# Fitting a nanobody to the PLAT domain of rice lipoxygenase 5

A surface that mixes small nonpolar side chains with charged ones poses a chemical problem: a binder must cover the former without stranding the latter away from water or a polar partner. The target here, the PLAT domain of putative lipoxygenase 5 from Oryza sativa subsp. japonica, presented such a surface. All structures and binding effects described below were computed, and none was measured.

Target sequence: ARAVVTVRRRRKEDAKDRFAEQLDALADRVGRSVLLELVSTETDPRKGTPKKSKPSALVGWFDKKDVKAERVVYTAEFAVDAGFGEPGAVTVLNRHQREFYIESIVVEGFPTGPAHFTCNSWVQPTRVSRDRRVFFS

Starting nanobody: QVQLQESGGGLVQPGGSLRLSCAASGFTFSSGPASWVRQAPGEGREWVSYIHWSVGITYYADSVKGRFTIARDNVKNTLYLLMDSLKSDDTAVYYCAREYWQLSPSGLWEPKLVWGQGTQVTVSS

Co-folded model of the target and the binder:
């Protein structure tokens, strides 16, 4: 499966944020930056909690494909089998130094078609907020 | 049978316009990037434009930005490329590419890339 994440370009940034931006780019290159999990609508009967995918990192965050673009799309890939069920939620862990704004997440690669998650939210760094952000469909 | 069929190519004078279509059959769910790629004689393939089918966000190569528009129609399962202000450098065979998801023999969902056969665009005075 694939999560397609639409991020809106930020205008809260100032000059001091350029150093943090460089650190975040390095974190992205080593796969430590923004981690997603898919959460199934189905419960794992042995654990009593919803089934979850292994965490996957957004790719291409450090790449500037279009610096003037209002919106940038990033993706994360997940290895899921037919027994996973359907995605009911997506969790986001922001290990960057700076907050970012997620407009939407679309999860593809399920037989029922794309699953849409409206986000329209700031996602705080883990140093500011320890909890994963959870978005429901 | 999963298939893509391009249409709408042809001969046009510089400054002219064309609308390419890429009709898909054999799959009902759209996913991932849907792309136009062109190949001029004696050259490699050049990525022209793509759209993230599910979210509608687009990207264009610098060589075509401002002149070409990519669009999709979910109901008709069709990808479009509107080409304006055509130049001789735009002469090429234009191919569409799309993804669909299927269950692999190993039991994992995986994307498969499918290509059309291409449509010729010739810009000549």
């Amino acid at each position: 499966a694939r999560a397609v994440v639409t991020v809106r370009r930020r205008r809260k940034e100032d000059a001091k944020d350029r150093f943090a931006e460089q650190l975040d780019a390095l974190a992205d290159r080593v796969g430590r930056s923004v981690l997603l999990e898919l959460v199934s609508t189905e419960t794992d009967p042995r654990k009593g909690t919803p089934k979850k995918s292994k965490p996957s990192a957004l790719v291409g965050w450090f790449d500037k494909k279009d610096v003037k673009a209002e919106r940038v799309v990033y993706t994360a890939e997940f290895a899921v089998d037919a027994g996973f069920g359907e995605p009911g939620a997506v969790t986001v862990l922001n290990r960057h130094q700076r907050e970012f704004y997620i407009e939407s997440i679309v999860v593809e690669g399920f037989p029922t078609g794309p699953a849409h998650f409206t986000c329209n939210s700031w996602v705080q760094p883990t140093r500011v907020s320890r909890d994963r952000r959870v978005f429901f469909s | 049978q999963v298939q893509l069929q391009e249409s709408g190519g042809g001969l046009v004078q510089p400054g002219g316009s064309l609308r390419l279509s890429c009709a898909a059959s054999g799959f009902t769910f759209s996913s991932g990037p849907a792309s136009w790629v062109r190949q001029a004689p004696g050259e490699g393939r050049e990525w022209v434009s793509y759209i993230h089918w599910s979210v509608g966000i687009t990207y264009y190569a610098d060589s075509v930005k401002g002149r070409f528009t990519i669009a999709r129609d979910n109901v008709k399962n069709t990808l479009y490329l509107l080409m304006d202000s055509l130049k001789s450098d735009d002469t090429a065979v234009y191919y569409c590419a799309r993804e669909y998801w299927q269950l692999s023999p190993s039991g994992l969902w995986e994307p498969k890339l499918v290509w059309g056969q291409g449509t010729q665009v010739t810009v000549s005075s």

Numbering runs sequentially along each chain, without an antibody scheme. In the starting model, the binder's first recognition loop, CDR1, lay against target Glu108, Pro111 and Gly113. CDR2 reached target Val4, Arg71, Val73 and Glu108, while CDR3 met a patch including target Arg2, Val80 and Ala82. Each mutant was made from the best design so far, called the baseline, and compared with it.

## 1. Trp109Leu

Trp109Leu, in CDR3, was predicted to be tolerated, with binding about unchanged. The tryptophan had rested on target Pro111 and shared a backbone hydrogen bond with target Val80, whereas leucine only grazed them. New contacts elsewhere, with target Lys64 and Pro114, may have compensated. The starting design remained the baseline.

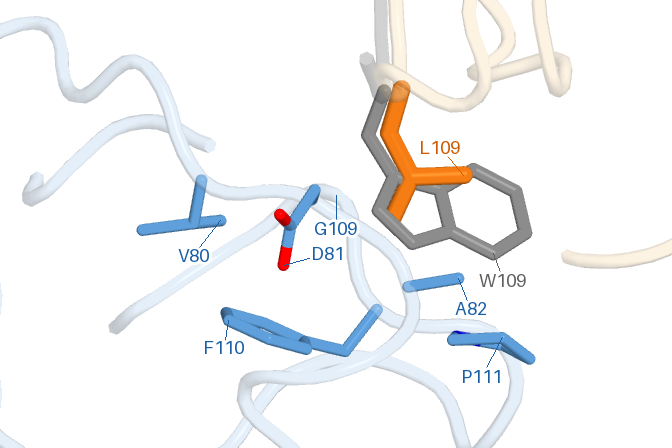
Trp109Leu near target Val80 and Pro111, with the old side chain gray, the new one orange and target residues blue. Each close-up shows one of several predicted models, with close polar atoms joined by dashes; the text goes by what most predictions agree on, which may be fewer bonds.

## 2. Pro33Val

Predicted affinity rose with Pro33Val in CDR1, and this mutant became the baseline. Proline had brushed target Arg2, and valine made no lasting contact, so direct packing did not explain the gain. Removing the proline ring may have let the loop settle differently. Elsewhere, binder Asp62 gained a salt bridge to target Lys65.

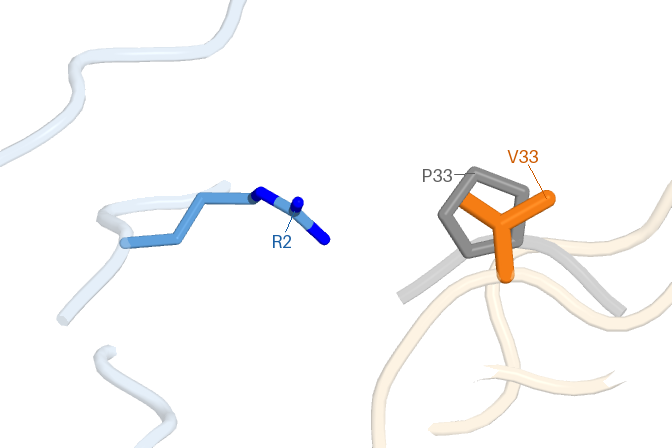
Pro33Val beside target Arg2.

## 3. Leu103Ile/Trp109Leu

The CDR3 pair Leu103Ile/Trp109Leu was predicted to strengthen binding, and both edits were kept. Binder Ile103 sat against target Ala82, which leucine had scarcely reached in the baseline. Binder Leu109 preserved the backbone hydrogen bonds to target Ala1 and Val80, and exchanged contact with target Pro111 for Asp81, Ala82 and Phe110. The two aliphatic side chains seemed to fit this patch together. Trp109Leu alone had been neutral, but on an earlier baseline, so the credit could not be divided.

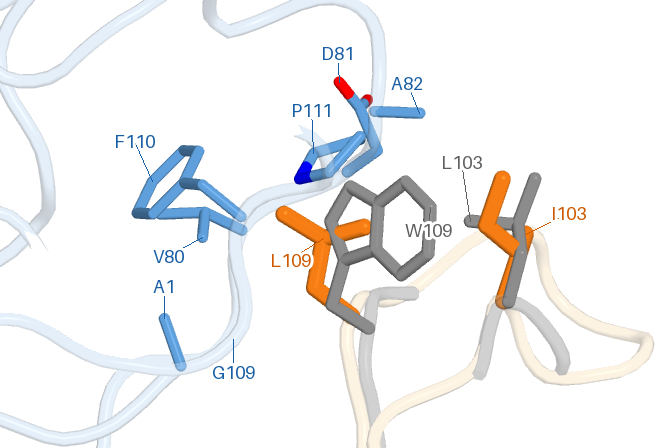
Leu103Ile/Trp109Leu among target Ala1, Val80, Asp81, Ala82 and Phe110.

## 4. Thr58Ala/Tyr100Ile

Computed binding went down with Thr58Ala/Tyr100Ile, and the pair was dropped. Neither position, in CDR2 and CDR3 respectively, held a steady target contact before or after. However, binder Trp101 lost target Ala1, and binder Leu108 lost target Ala79 and Asp81, suggesting an indirect disturbance of CDR3.

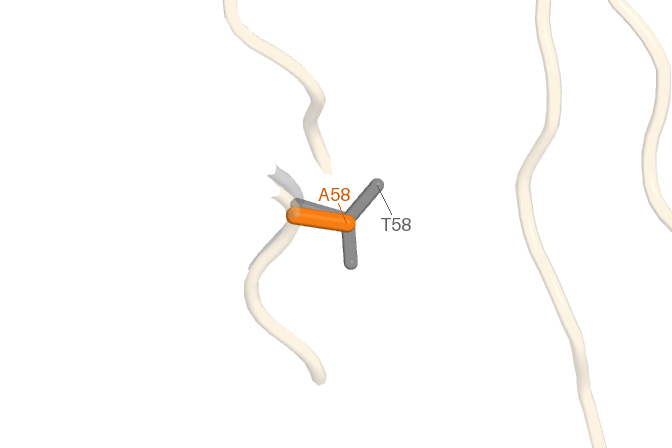
Thr58Ala, with no target residue near enough to draw.

## 5. His52Trp/Glu99Asp

His52Trp/Glu99Asp was predicted to be severely damaging and was discarded. In the baseline, CDR2 His52 had touched target Val73, and CDR3 Glu99 had formed a salt bridge with target Arg2. The mutant could not be placed reliably on the target. Tryptophan may have been too bulky, or aspartate, one methylene shorter than glutamate, may have fallen short of the arginine.

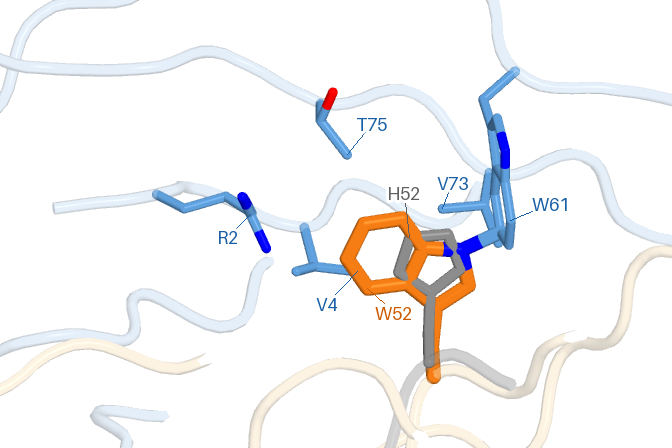
His52Trp with target Arg2, Val4, Trp61, Val73 and Thr75.

## 6. Tyr100Ile

With Tyr100Ile alone, predicted affinity fell sharply, and the tyrosine stayed. Neither side chain engaged the target steadily, yet binder Val55 lost target Val4, and binder Tyr59 lost its hydrogen bond to the backbone of target Val73. The aromatic ring may have supported the binder's loops in a way that a branched aliphatic group could not. This result also made Tyr100Ile the likely liability in mutant 4.

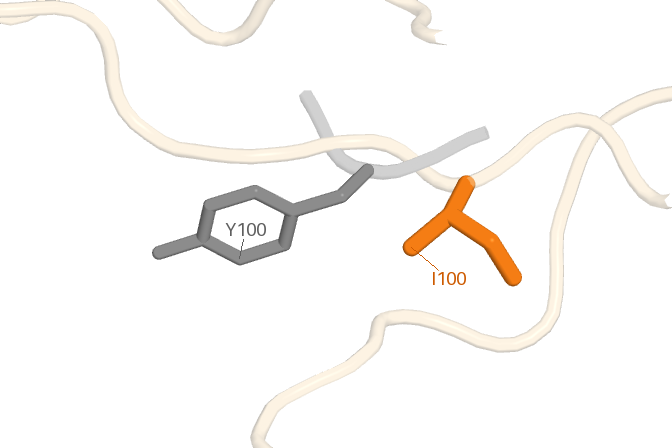
Tyr100Ile, with no target residue within drawing distance.

## 7. Thr58Ala/Ser106Thr

Predicted binding was slightly stronger with Thr58Ala/Ser106Thr, and both edits entered the baseline. Neither the CDR2 nor the CDR3 position touched the target consistently in either form. Binder Tyr59, next to the new alanine, gained contact with target Val67. That might account for the small benefit, though it could not be traced to either edit.

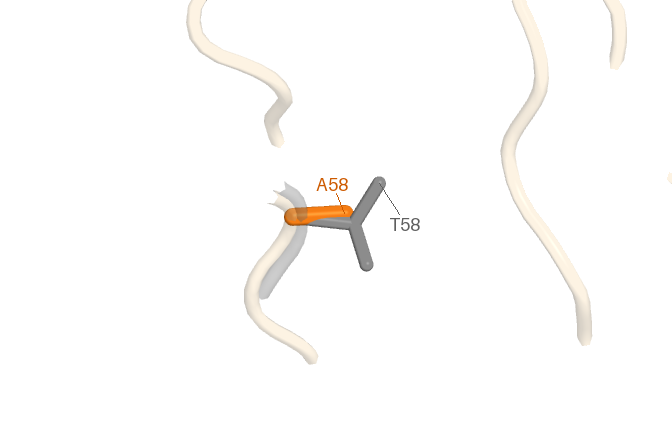
The Thr58Ala site, too far from target residues for any to be shown.

## 8. Ser31Gly/Val33Trp

The CDR1 pair Ser31Gly/Val33Trp was predicted to weaken binding greatly and was rejected. Serine had lain against target Glu108 and Pro114; glycine merely skimmed the glutamate, and tryptophan found no stable partner. In CDR3, Ile103 lost its packing and Gly107 its backbone hydrogen bond, both with target Ala82. Added flexibility or bulk in one loop had apparently unsettled another.

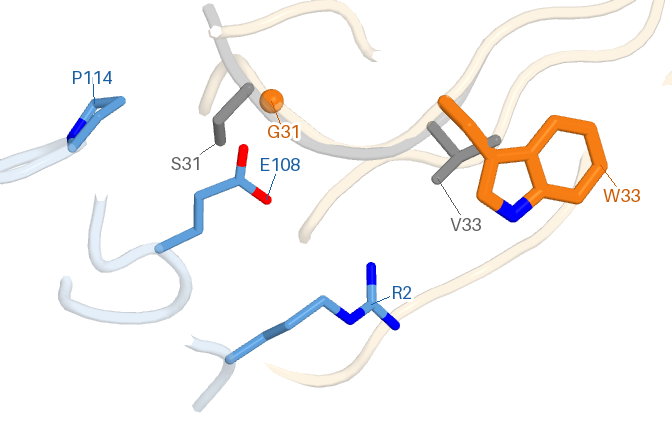
Ser31Gly/Val33Trp near target Arg2, Glu108 and Pro114.

## 9. Trp101Lys

Computed binding went down steeply with Trp101Lys in CDR3, so the baseline stood. The tryptophan had covered target Ala1, Arg2, Glu108 and Gly109, and without it no dependable binding arrangement emerged. Lysine probably could not replace the broad, flat indole, and its positive charge may have been unwelcome beside target Arg2.

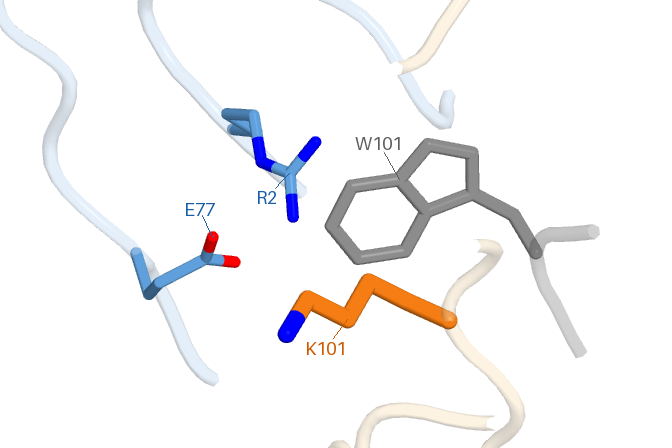
Trp101Lys with target Arg2 and Glu77, the old binder overlaid on the new pose.

## 10. Val55Phe/Leu108His

Predicted binding was far weaker for Val55Phe/Leu108His, and neither edit was retained. CDR2 Val55 had met target Val4, while CDR3 Leu108 had leaned on target Val80 and Asp81. The mutant's position was too uncertain to assign new contacts. Crowding by phenylalanine and poorer packing by the more polar histidine were both plausible causes.

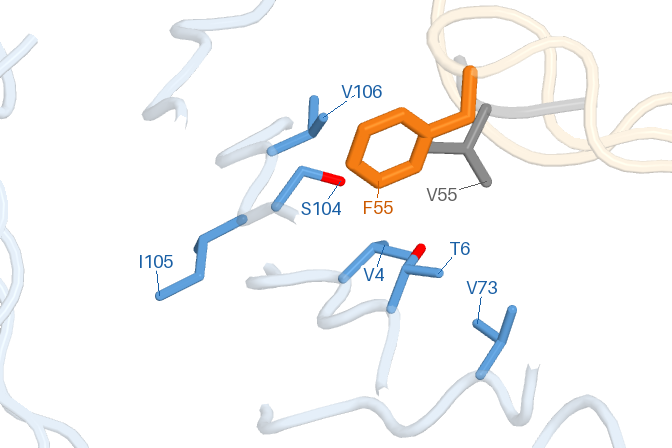
Val55Phe among target Val4, Thr6, Val73 and Val106.

## 11. Ser31Phe/Leu108Met

Predicted affinity fell with Ser31Phe/Leu108Met, leaving the baseline unchanged. Methionine kept leucine's partners and added target Ala79. Phenylalanine held target Pro114 but lost target Glu108, which also lost its hydrogen bonds from binder Gly32 and Ser54. Depriving that carboxylate of partners offered a likely explanation, although neither edit was tested alone.

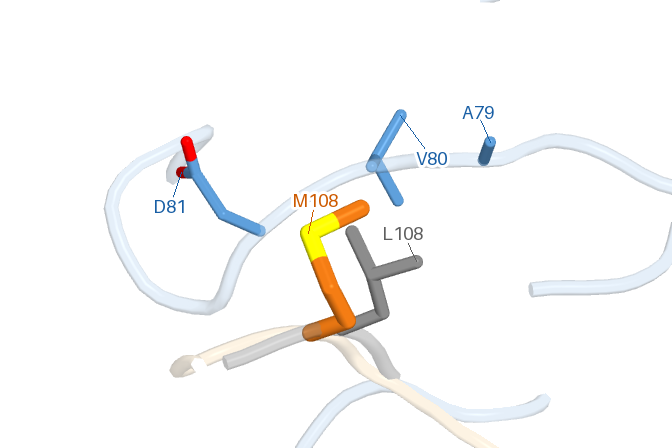
Leu108Met beside target Ala79, Val80 and Asp81.

## 12. Val33Phe/Leu109Trp

Val33Phe/Leu109Trp was predicted to be damaging and was set aside. Phenylalanine reached target Arg2, Trp61 and Thr75, where valine had only brushed the arginine. Tryptophan kept the backbone hydrogen bonds but shifted from target Asp81, Ala82 and Phe110 toward Val80 and Pro111. Meanwhile, CDR2 lost contacts with target Val4, Val73 and Glu108. The larger rings seemed to gain local packing at a cost elsewhere.

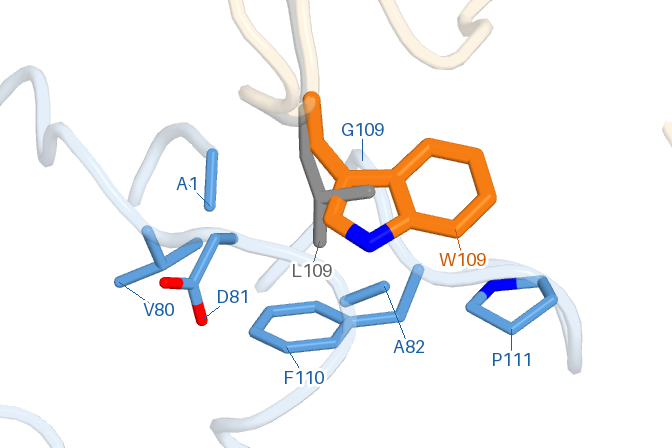
Leu109Trp with target Ala1, Val80, Gly109 and Pro111.

## 13. Trp101Tyr/Ile103Thr

The CDR3 edits Trp101Tyr/Ile103Thr were predicted to weaken binding and were not adopted. Tyrosine formed hydrogen bonds to target Arg2 and Glu108 but no longer covered target Ala1. Threonine lost isoleucine's contact with target Ala82, and binder Gly107 lost its backbone bond there. The new polar interactions apparently did not repay those losses.

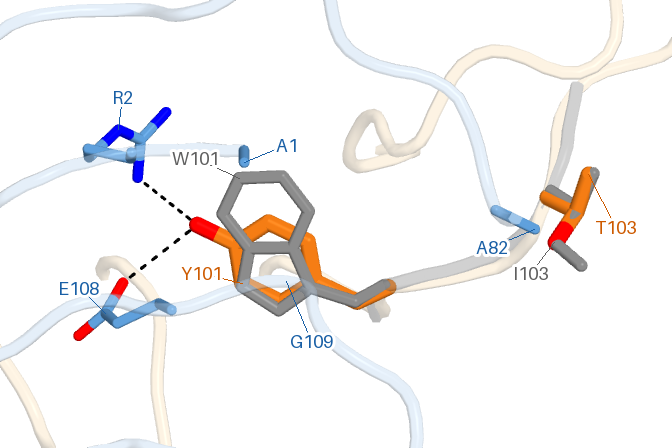
Trp101Tyr/Ile103Thr near target Arg2, Ala82 and Glu108.

## 14. Ser31His/Leu109Phe

Ser31His/Leu109Phe produced a large fall in predicted affinity and was discarded. Histidine kept target Glu108 but lost Pro114. Phenylalanine touched target Ala1, Val80 and Gly109, yet lacked leucine's backbone hydrogen bonds, and binder Trp101 lost target Ala1 and Glu108. Size alone was an unlikely cause, since the larger tryptophan at binder position 109 had preserved those bonds.

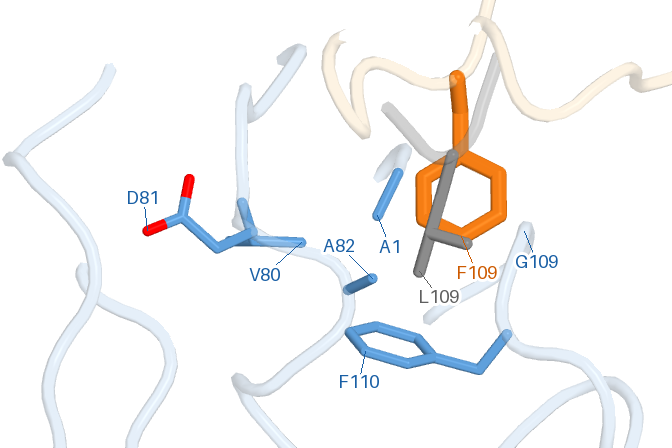
Leu109Phe among target Ala1, Val80, Gly109 and Phe110.

## 15. Ser54His/Leu108Ile

Computed binding went down markedly with Ser54His/Leu108Ile, and the baseline was retained. In CDR2, serine's hydrogen bond to target Glu108 gave way to histidine packing against target Pro114. In CDR3, isoleucine kept target Asp81 but lost Val80. Binder Glu99 also came close to target Glu108, so like-charge repulsion may have compounded the losses.

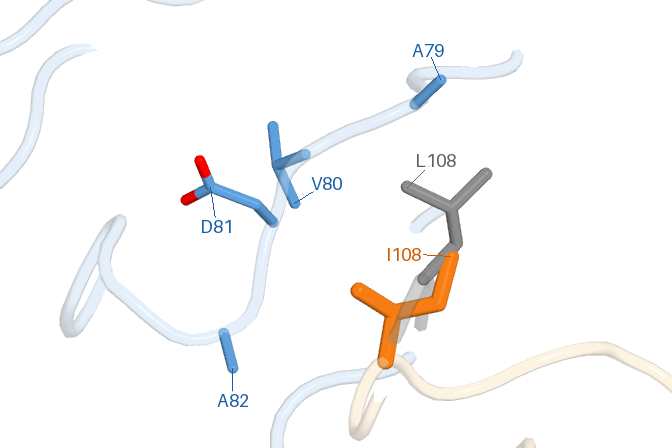
Leu108Ile beside target Ala79, Val80, Asp81 and Ala82.

## 16. Glu99Trp/Leu109Val

Predicted binding was much weaker with the CDR3 pair Glu99Trp/Leu109Val, which was rejected. No trustworthy placement was obtained, so only the old contacts offered clues. Tryptophan removed the charge that had paired with target Arg2, and valine may have been too short for the patch around target Ala82 and Phe110.

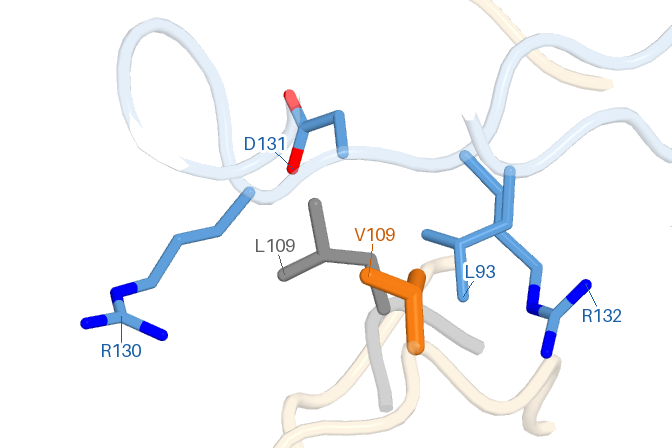
Leu109Val with target Leu93, Arg130, Asp131 and Arg132, the old binder superimposed on the new pose.

## The resulting design

The best design was mutant 7, carrying Pro33Val/Thr58Ala/Leu103Ile/Ser106Thr/Trp109Leu. Its predicted binding was far stronger than that of the starting nanobody, and its interface was modelled with confidence.

Final sequence: QVQLQESGGGLVQPGGSLRLSCAASGFTFSSGVASWVRQAPGEGREWVSYIHWSVGIAYYADSVKGRFTIARDNVKNTLYLLMDSLKSDDTAVYYCAREYWQISPTGLLEPKLVWGQGTQVTVSS

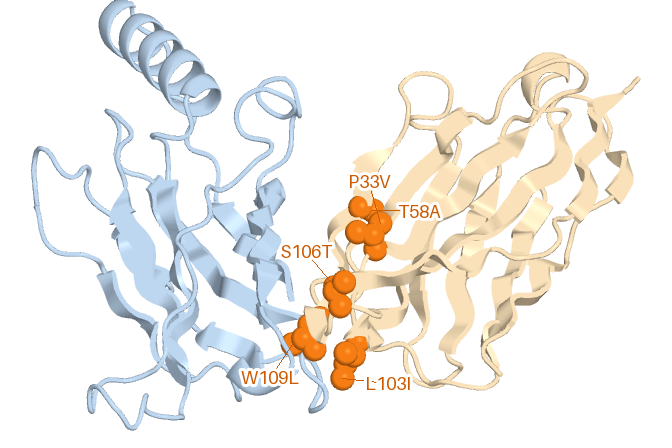
The whole final complex, with the target pale blue, the binder pale orange and side chains that differ from the start as orange spheres.

## What the predictions favored

Around target Arg2, the predictions favored binder Glu99 for a salt bridge and Trp101 for broad aromatic cover. Target Glu108 was best served by small binder residues: Ser31 for packing, and Ser54 and the Gly32 backbone for hydrogen bonds.

Along target Val80 to Ala82, the preferred binder side chains were aliphatic: Ile103, Leu108 and Leu109, with backbone hydrogen bonds from Gly107 and Leu109. In CDR2, compact Val55 met target Val4, while His52, Ile57 and Tyr59 surrounded target Val73. Away from firm contact, the models preferred valine to proline at binder position 33, and tyrosine to isoleucine at 100.

The predictions argued against lysine at binder position 101. Less specifically, because the edits came in pairs, they also disfavored replacing Glu99 or Leu108 and putting larger rings at positions 31, 33, 52, 54 or 55. They favored modest changes in shape that preserved the polar partnerships at target Arg2 and Glu108 and the backbone pairing of CDR3.